# Tuning a minibinder against NADH-quinone oxidoreductase subunit E

The target was NADH-quinone oxidoreductase subunit E from Acetobacteraceae, a component of respiratory complex I. Its site combined several helices with neighboring loops.

Target sequence: MSTAELTAQGAELPPDLVQTFIDMAHHEHHARGASIEALRLVQERFGWISDAHLAHTARILGMSQADLDGIATYFNLLFRKPVGKKVIMLCDSVSCYIMGQEQTRERLCKKLGVKVGETTPDGEFTLLPIVCLGHCDHAPAMLIGKDLYGPVRPEDIDAIIDEAREKTQ

The starting minibinder, 87 residues long: MDEELLRKAEKYEKRLKRLFKEAIEEEEPEEVLRVLKHHYYHSKLLLSVVRNNKGFSLEEIEWLVDKHAEEMAEMDEFLYLFEKANR

Predicted complex (target, then binder):
Amino acid sequence: MSTAELTAQGAELPPDLVQTFIDMAHHEHHARGASIEALRLVQERFGWISDAHLAHTARILGMSQADLDGIATYFNLLFRKPVGKKVIMLCDSVSCYIMGQEQTRERLCKKLGVKVGETTPDGEFTLLPIVCLGHCDHAPAMLIGKDLYGPVRPEDIDAIIDEAREKTQ
Amino acid sequence: MDEELLRKAEKYEKRLKRLFKEAIEEEEPEEVLRVLKHHYYHSKLLLSVVRNNKGFSLEEIEWLVDKHAEEMAEMDEFLYLFEKANR
Repeated sequence: MSTAELTAQGAELPPDLVQTFIDMAHHEHHARGASIEALRLVQERFGWISDAHLAHTARILGMSQADLDGIATYFNLLFRKPVGKKVIMLCDSVSCYIMGQEQTRERLCKKLGVKVGETTPDGEFTLLPIVCLGHCDHAPAMLIGKDLYGPVRPEDIDAIIDEAREKTQ
Repeated sequence: MDEELLRKAEKYEKRLKRLFKEAIEEEEPEEVLRVLKHHYYHSKLLLSVVRNNKGFSLEEIEWLVDKHAEEMAEMDEFLYLFEKANR
């Protein structure tokens, strides 16, 4: 195992989250009603969801780890790797491609100096693709943190990113 | 070729419309409704592009139809796993 995996492997959920997930499972009567919300709470607490976090959550909810991972992976808003201070989610749906996403993506990659899936060297931004679950009527769509942008044209990118950098100051 | 791509796009839109309507009637969870609504919207836009074909080559339209099929397959896997977790 890598050093990062060994570190993540030792991190189990704190008792208050364990109790919260137990209570959620009882109130929902079914694991599916709790699965996404439980993972969101893990991510809210830790910034991302490690293998150890996922395994522990699956045990509490009575789900296989593989099934829970499959649910988490479908929702790109659930981060399975460490991320930068601000996550930029760029819509990768068929609707966004029809509306010009490729040109917007190219300008965004150039502005940040990274490829999709990478974090800027200063740790400020991580650029990730998203299945468009909430942006279909404003394509091409982009999220920075919780701020939704759409439609985003290539010429809008510089101003949007410059503004986002200033907000972290 | 155009007829086959149109048939596929119509089939996808019709399927997603039906699934979304059924999910509303069965009072499925919000996560299911949101996923189906978004893919239904995607299928409607794709169908419009296939029918009206502005600014896209035949090869590009074929690629978009295939991409939507892949998105639907991922959706189907999610819905299966989400339903399985209900047990």

The binder's second and third helices spanned two target regions, one around V94, S95, Y97 and I98, the other around R32, D67, Y74 and F75. All structures and binding effects described here were computed, not measured in a laboratory. Each candidate was made from the best design so far, called the baseline, and compared with it.

## The V94/I98 patch and the helices opposite it

The first candidate combined R34E and L46E in helix 2. R34 had no lasting target contact, and L46 only grazed target I98. Next to the baseline, this variant was predicted to bind far worse. It could not be placed reliably on the target. A charge at position 46 may have disturbed hydrophobic packing, but the charge reversal at 34 could also have contributed.

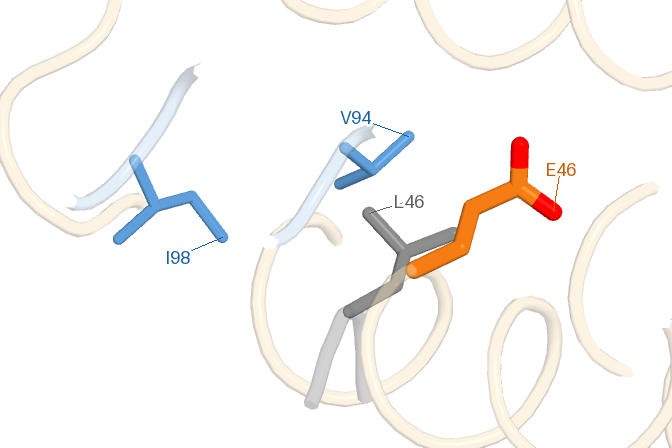
L46E near target V94 and I98, with the old side chain in gray, the new one in orange and target residues in blue. Here and below, any dashes link polar atoms that lie close in one sampled model; the description keeps to bonds found in a majority of the models.

Next came L64A and E83D in helix 3. L64 rested against target V94 and I98, while E83 formed a salt bridge with target R32. Swapped into the baseline, the pair severely impaired predicted binding, and no dependable complex emerged. Both side chains became shorter, so a gap in the hydrophobic patch and a weakened salt bridge were both plausible causes.

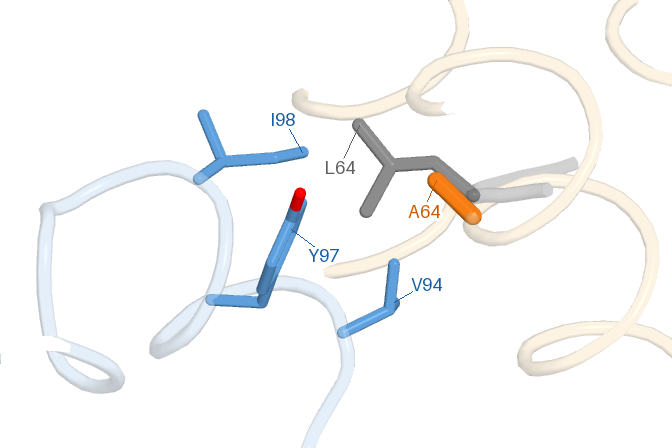
L64A beside target V94, Y97 and I98.

H42Q and A85L altered both regions. H42, in helix 2, touched target V94, S95, C132 and C136; A85, late in helix 3, touched target R32 and M63. The call for this pair was that predicted binding stayed about flat. Q42 hydrogen-bonded to target S93, S95 and the V94 backbone, and L85 additionally reached target D67 and I71. However, binder L64 and H68 lost target V94, so gains and losses may have cancelled. The baseline was unchanged.

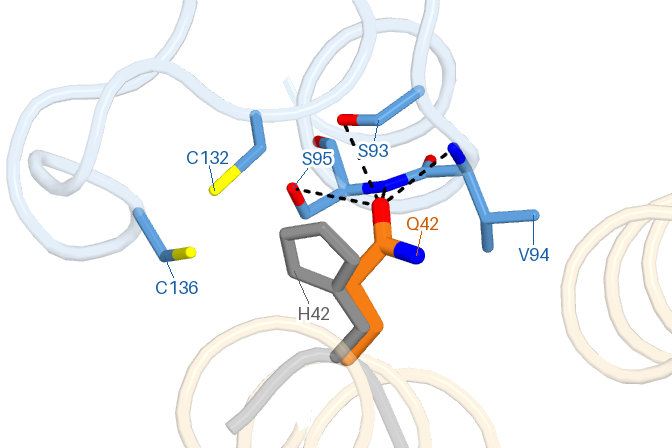
H42Q among target S93, V94, S95, C132 and C136.

L64S was paired with E71M in helix 3. L64 lay against target V94 and I98, while E71 contacted target S93 and V94 and hydrogen-bonded to the V94 backbone. Compared with the baseline, the variant was expected to bind much more weakly. Its position on the target was uncertain. Serine offers little hydrophobic surface and methionine is a poor hydrogen-bond acceptor, so either mutation could have loosened the hold on V94.

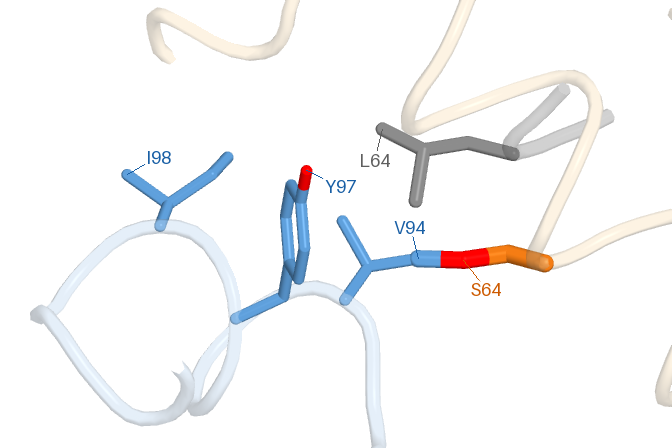
L64S with target V94, Y97 and I98.

E74A, tried alone, replaced a helix 3 glutamate that just brushed target Y74. Introduced into the baseline, it left modelled binding essentially unaltered and was not kept. A74 settled against the tyrosine, and binder K67 gained a salt bridge with target D92. The glutamate apparently contributed little, and the extra contacts brought no clear benefit.

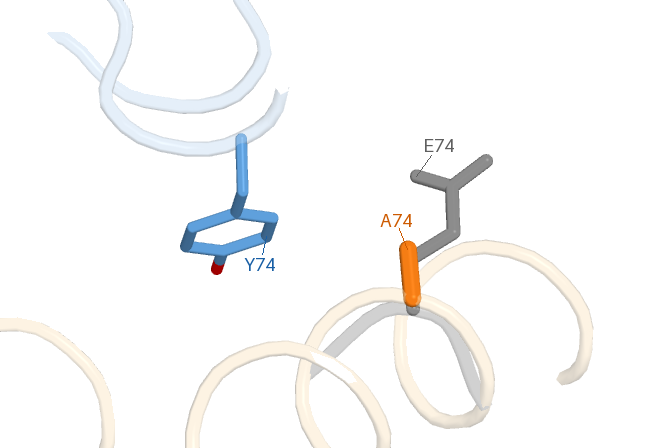
Binder mutation E74A next to target Y74.

Another candidate carried E28K, in the loop before helix 2, and L45A, within that helix. Binder E28 had paired with target R32, and L45 had leaned on target S95 and I98. The computed verdict was roughly level binding, so the baseline stood. K28 lost the salt bridge, and A45 only skimmed its former partners. Neither original interaction seemed essential while the rest of the interface held.

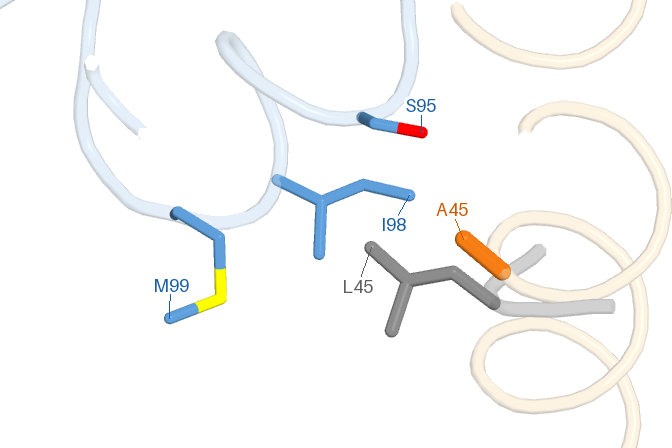
L45A facing target S95, I98 and M99.

L46G and L81A removed a leucine from each interface helix. L46 had made slight contact with target I98, whereas L81 sat against target D67 and G70. Relative to the baseline, the variant was predicted to bind far worse, with no trustworthy bound arrangement. Glycine may have destabilized helix 2, or alanine may have left a hollow over target G70, which has no side chain to fill it.

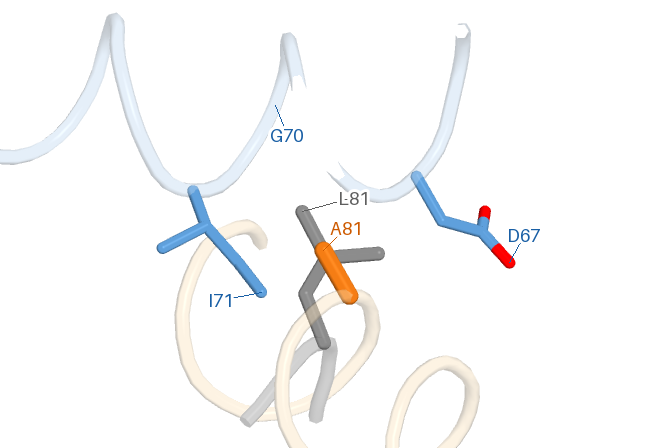
L81A opposite target D67, G70 and I71.

L45M came with K84S. L45 contacted target S95 and I98, and K84, in helix 3, formed a salt bridge with target D67. Placed in the baseline, these mutations made no real difference to predicted binding and were dropped. M45 kept the leucine's partners and added target M99, while S84 had no persistent contact. Either the salt bridge was dispensable or methionine's longer reach offset its loss.

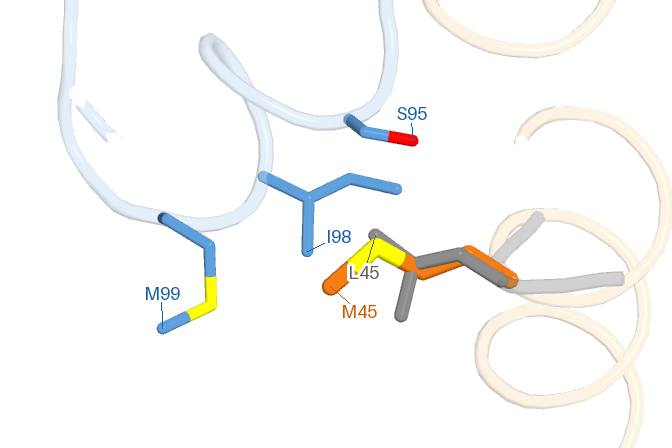
L45M alongside target S95, I98 and M99.

E71M returned with A85N. E71 had touched target S93 and bonded to the V94 backbone, and A85 had met target R32 and M63. Here the prediction was that binding went down. No reliable placement was obtained. A second setback involving E71M suggested that the backbone hydrogen bond mattered, although a polar asparagine beside target M63 might also have been unfavorable.

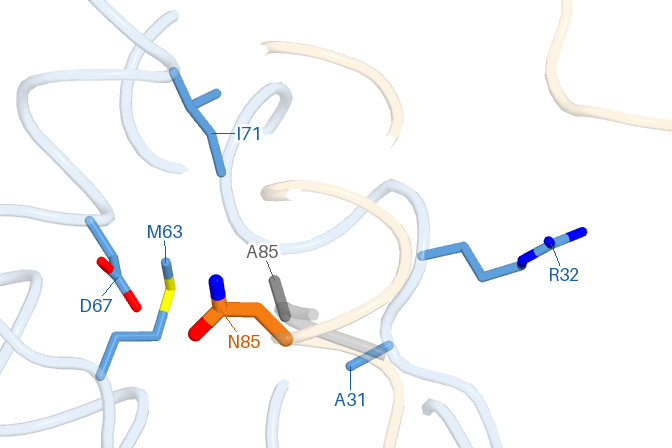
A85N near target A31, R32, M63, D67 and I71.

## Around target F75 and S95

R34M in helix 2 and E70K in helix 3 replaced two residues without consistent target contacts. Next to the baseline, this variant was predicted to bind better, and both mutations were carried forward. Neither new side chain engaged the target steadily, so the contacts did not explain the gain. An effect on the binder's own stability or charge distribution was possible.

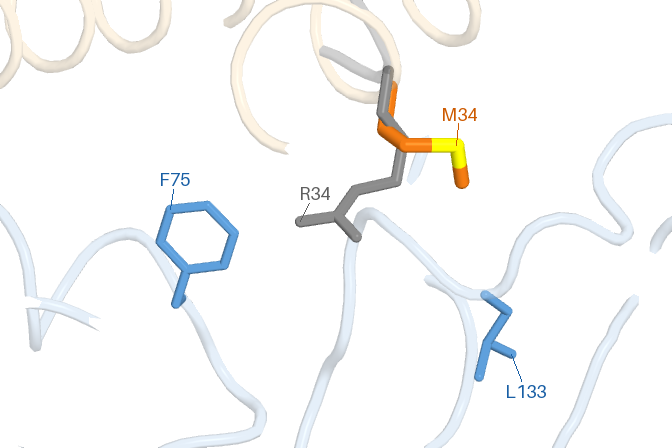
R34M with target F75 and L133.

F78H changed a helix 3 phenylalanine that nestled against target I71, Y74 and F75. Swapped into the new baseline, it impaired modelled binding. H78 retained both aromatic partners but lost I71, and other contacts disappeared, including the salt bridge from binder E83 to target R32. The smaller, more polar ring probably suited this hydrophobic surface less well.

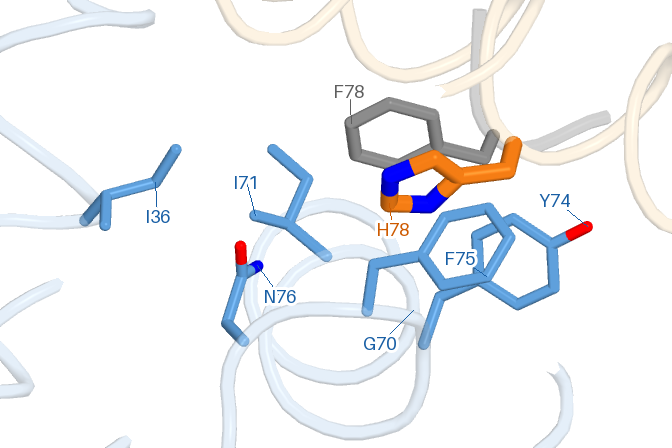
F78H among target I36, G70, I71, Y74, F75 and N76.

K37R and H42T both fell in helix 2. K37 had no regular partner, while H42 now touched target S93, V94, S95 and C136 and hydrogen-bonded to S95. The call was that predicted binding went up, making this the baseline. R37 remained unengaged, and T42 contacted just V94 and S95. Elsewhere, binder M34 reached target F75, and binder H38 gained target C136 and a hydrogen bond to the V131 backbone. The compact threonine may have let the helix seat better, though its effect was not separated from that of K37R.

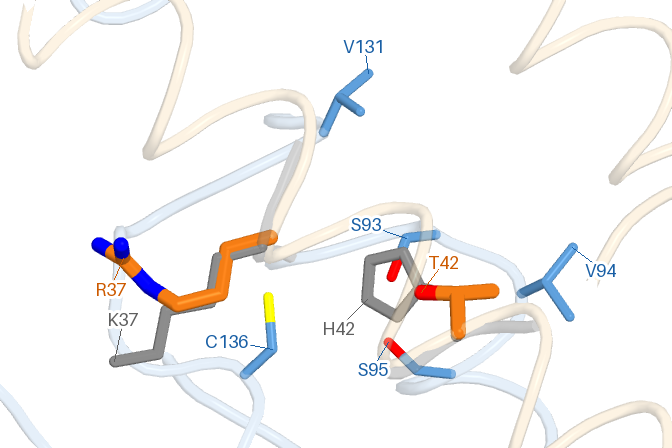
H42T and K37R with target S93, V94, S95, V131 and C136.

F78I was combined with R87P at the binder's C terminus. F78 by then contacted target I36, I71, Y74 and F75, while R87 had no stable partner. Against the baseline, the variant was expected to bind worse. I78 kept only I71 and Y74, and P87 lightly touched target H30. Proline may have shared the blame, but together with F78H this suggested that position 78 needed both the size and the hydrophobicity of phenylalanine.

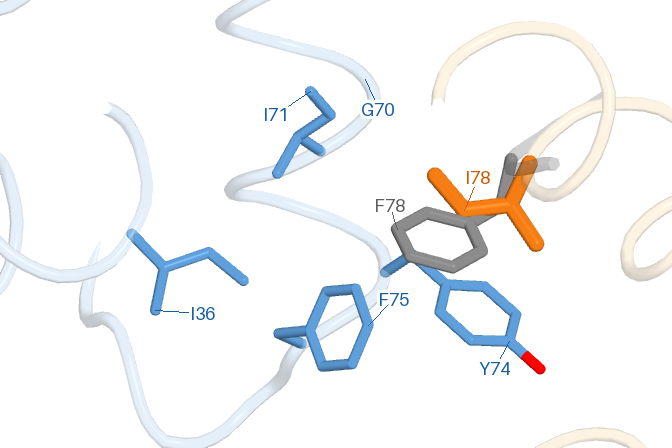
F78I beside target I36, G70, I71, Y74 and F75.

## Along binder helix 3

E60R reversed a charge early in helix 3, where E60 hydrogen-bonded to target Y97. Added to the baseline, it boosted predicted binding and was retained. R60 formed a salt bridge with target E102. Binder K67 picked up target Y97 as binder F56 and L64 lost it, and binder Y41 reached target D137. The likely benefit was a long, positive side chain replacing a negative one near an acidic target residue.

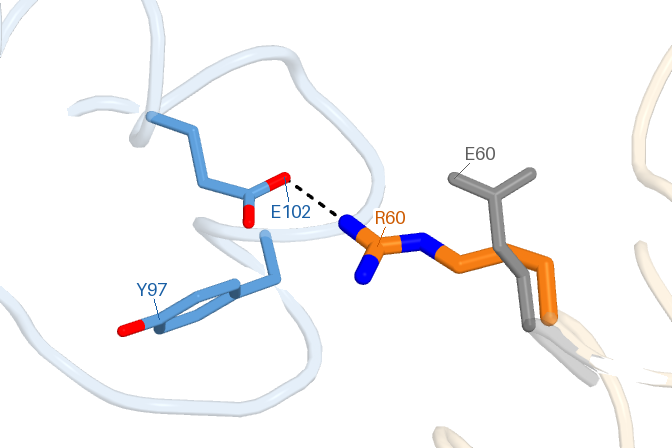
E60R near target Y97 and E102.

E71G and E83L replaced two glutamates, the first contacting target S93 and V94, the second paired with target R32. The computed verdict was that binding fell. G71 held no contact, L83 scarcely reached R32, and binder T42 lost target S95. Losing the hydrogen bond to the V94 backbone, along with glycine's flexibility in mid-helix, offered a plausible explanation, although E83L could not be excluded.

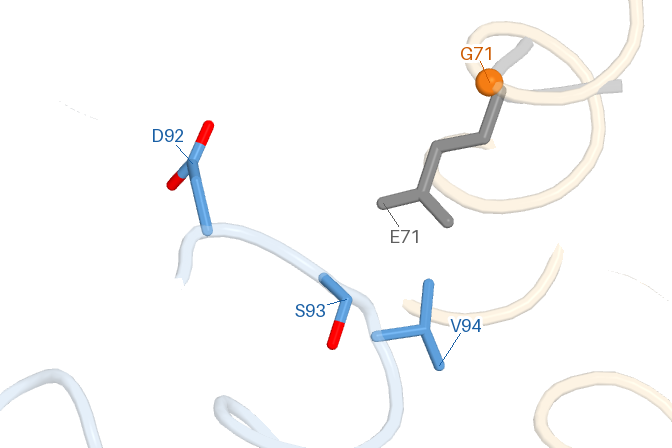
E71G opposite target D92, S93 and V94.

F82Q and E83K changed adjacent residues. F82 had lain against target R32 and I36, and E83 had bridged to R32. Next to the baseline, the variant was predicted to bind about equally well, and it was not adopted. Q82 made only glancing contacts with target G33, I36 and I71, and K83 had no steady partner. This edge appeared tolerant, which made E71G the likelier cause of the previous setback.

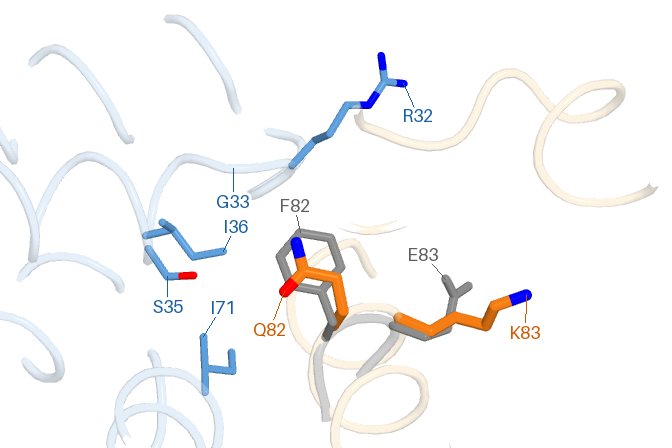
F82Q and E83K with target R32, G33, S35, I36 and I71.

## The whole interface

The best design was the E60R candidate, which also carried R34M, K37R, H42T and E70K. It was predicted to bind far better than the starting design, with a confidently modelled interface.

Final sequence: MDEELLRKAEKYEKRLKRLFKEAIEEEEPEEVLMVLRHHYYTSKLLLSVVRNNKGFSLERIEWLVDKHAKEMAEMDEFLYLFEKANR

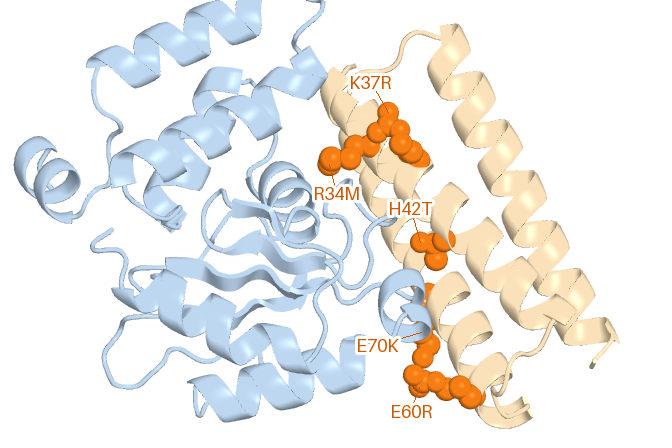
The final complex, with the target in pale blue, the binder in pale orange and side chains that differ from the start as orange spheres.

The predictions favored hydrophobic support in both regions. The clearest case was phenylalanine at binder position 78, against target I36, I71, Y74 and F75. Leucine at 64 against target I98, leucines at 46 and 81, and glutamate at 71 bonding to the target V94 backbone also looked worth keeping, though that evidence came from paired mutations.

Around these, the predictions favored arginine at 60 facing target E102 and a compact threonine at 42, tested together with R37. M34 and K70 likewise helped as a pair. Binder H38 and H39 supplied hydrogen bonds to the target V131 backbone and Y74, respectively, but were never varied.

Binder positions 28, 45, 74 and 82 to 84 tolerated at least some substitution, even at the cost of salt bridges. The changes to avoid, by these predictions, were a smaller or more polar residue at 78, small or polar replacements for the leucines at 46, 64 and 81, loss of the glutamate at 71, and glycine within the interface helices.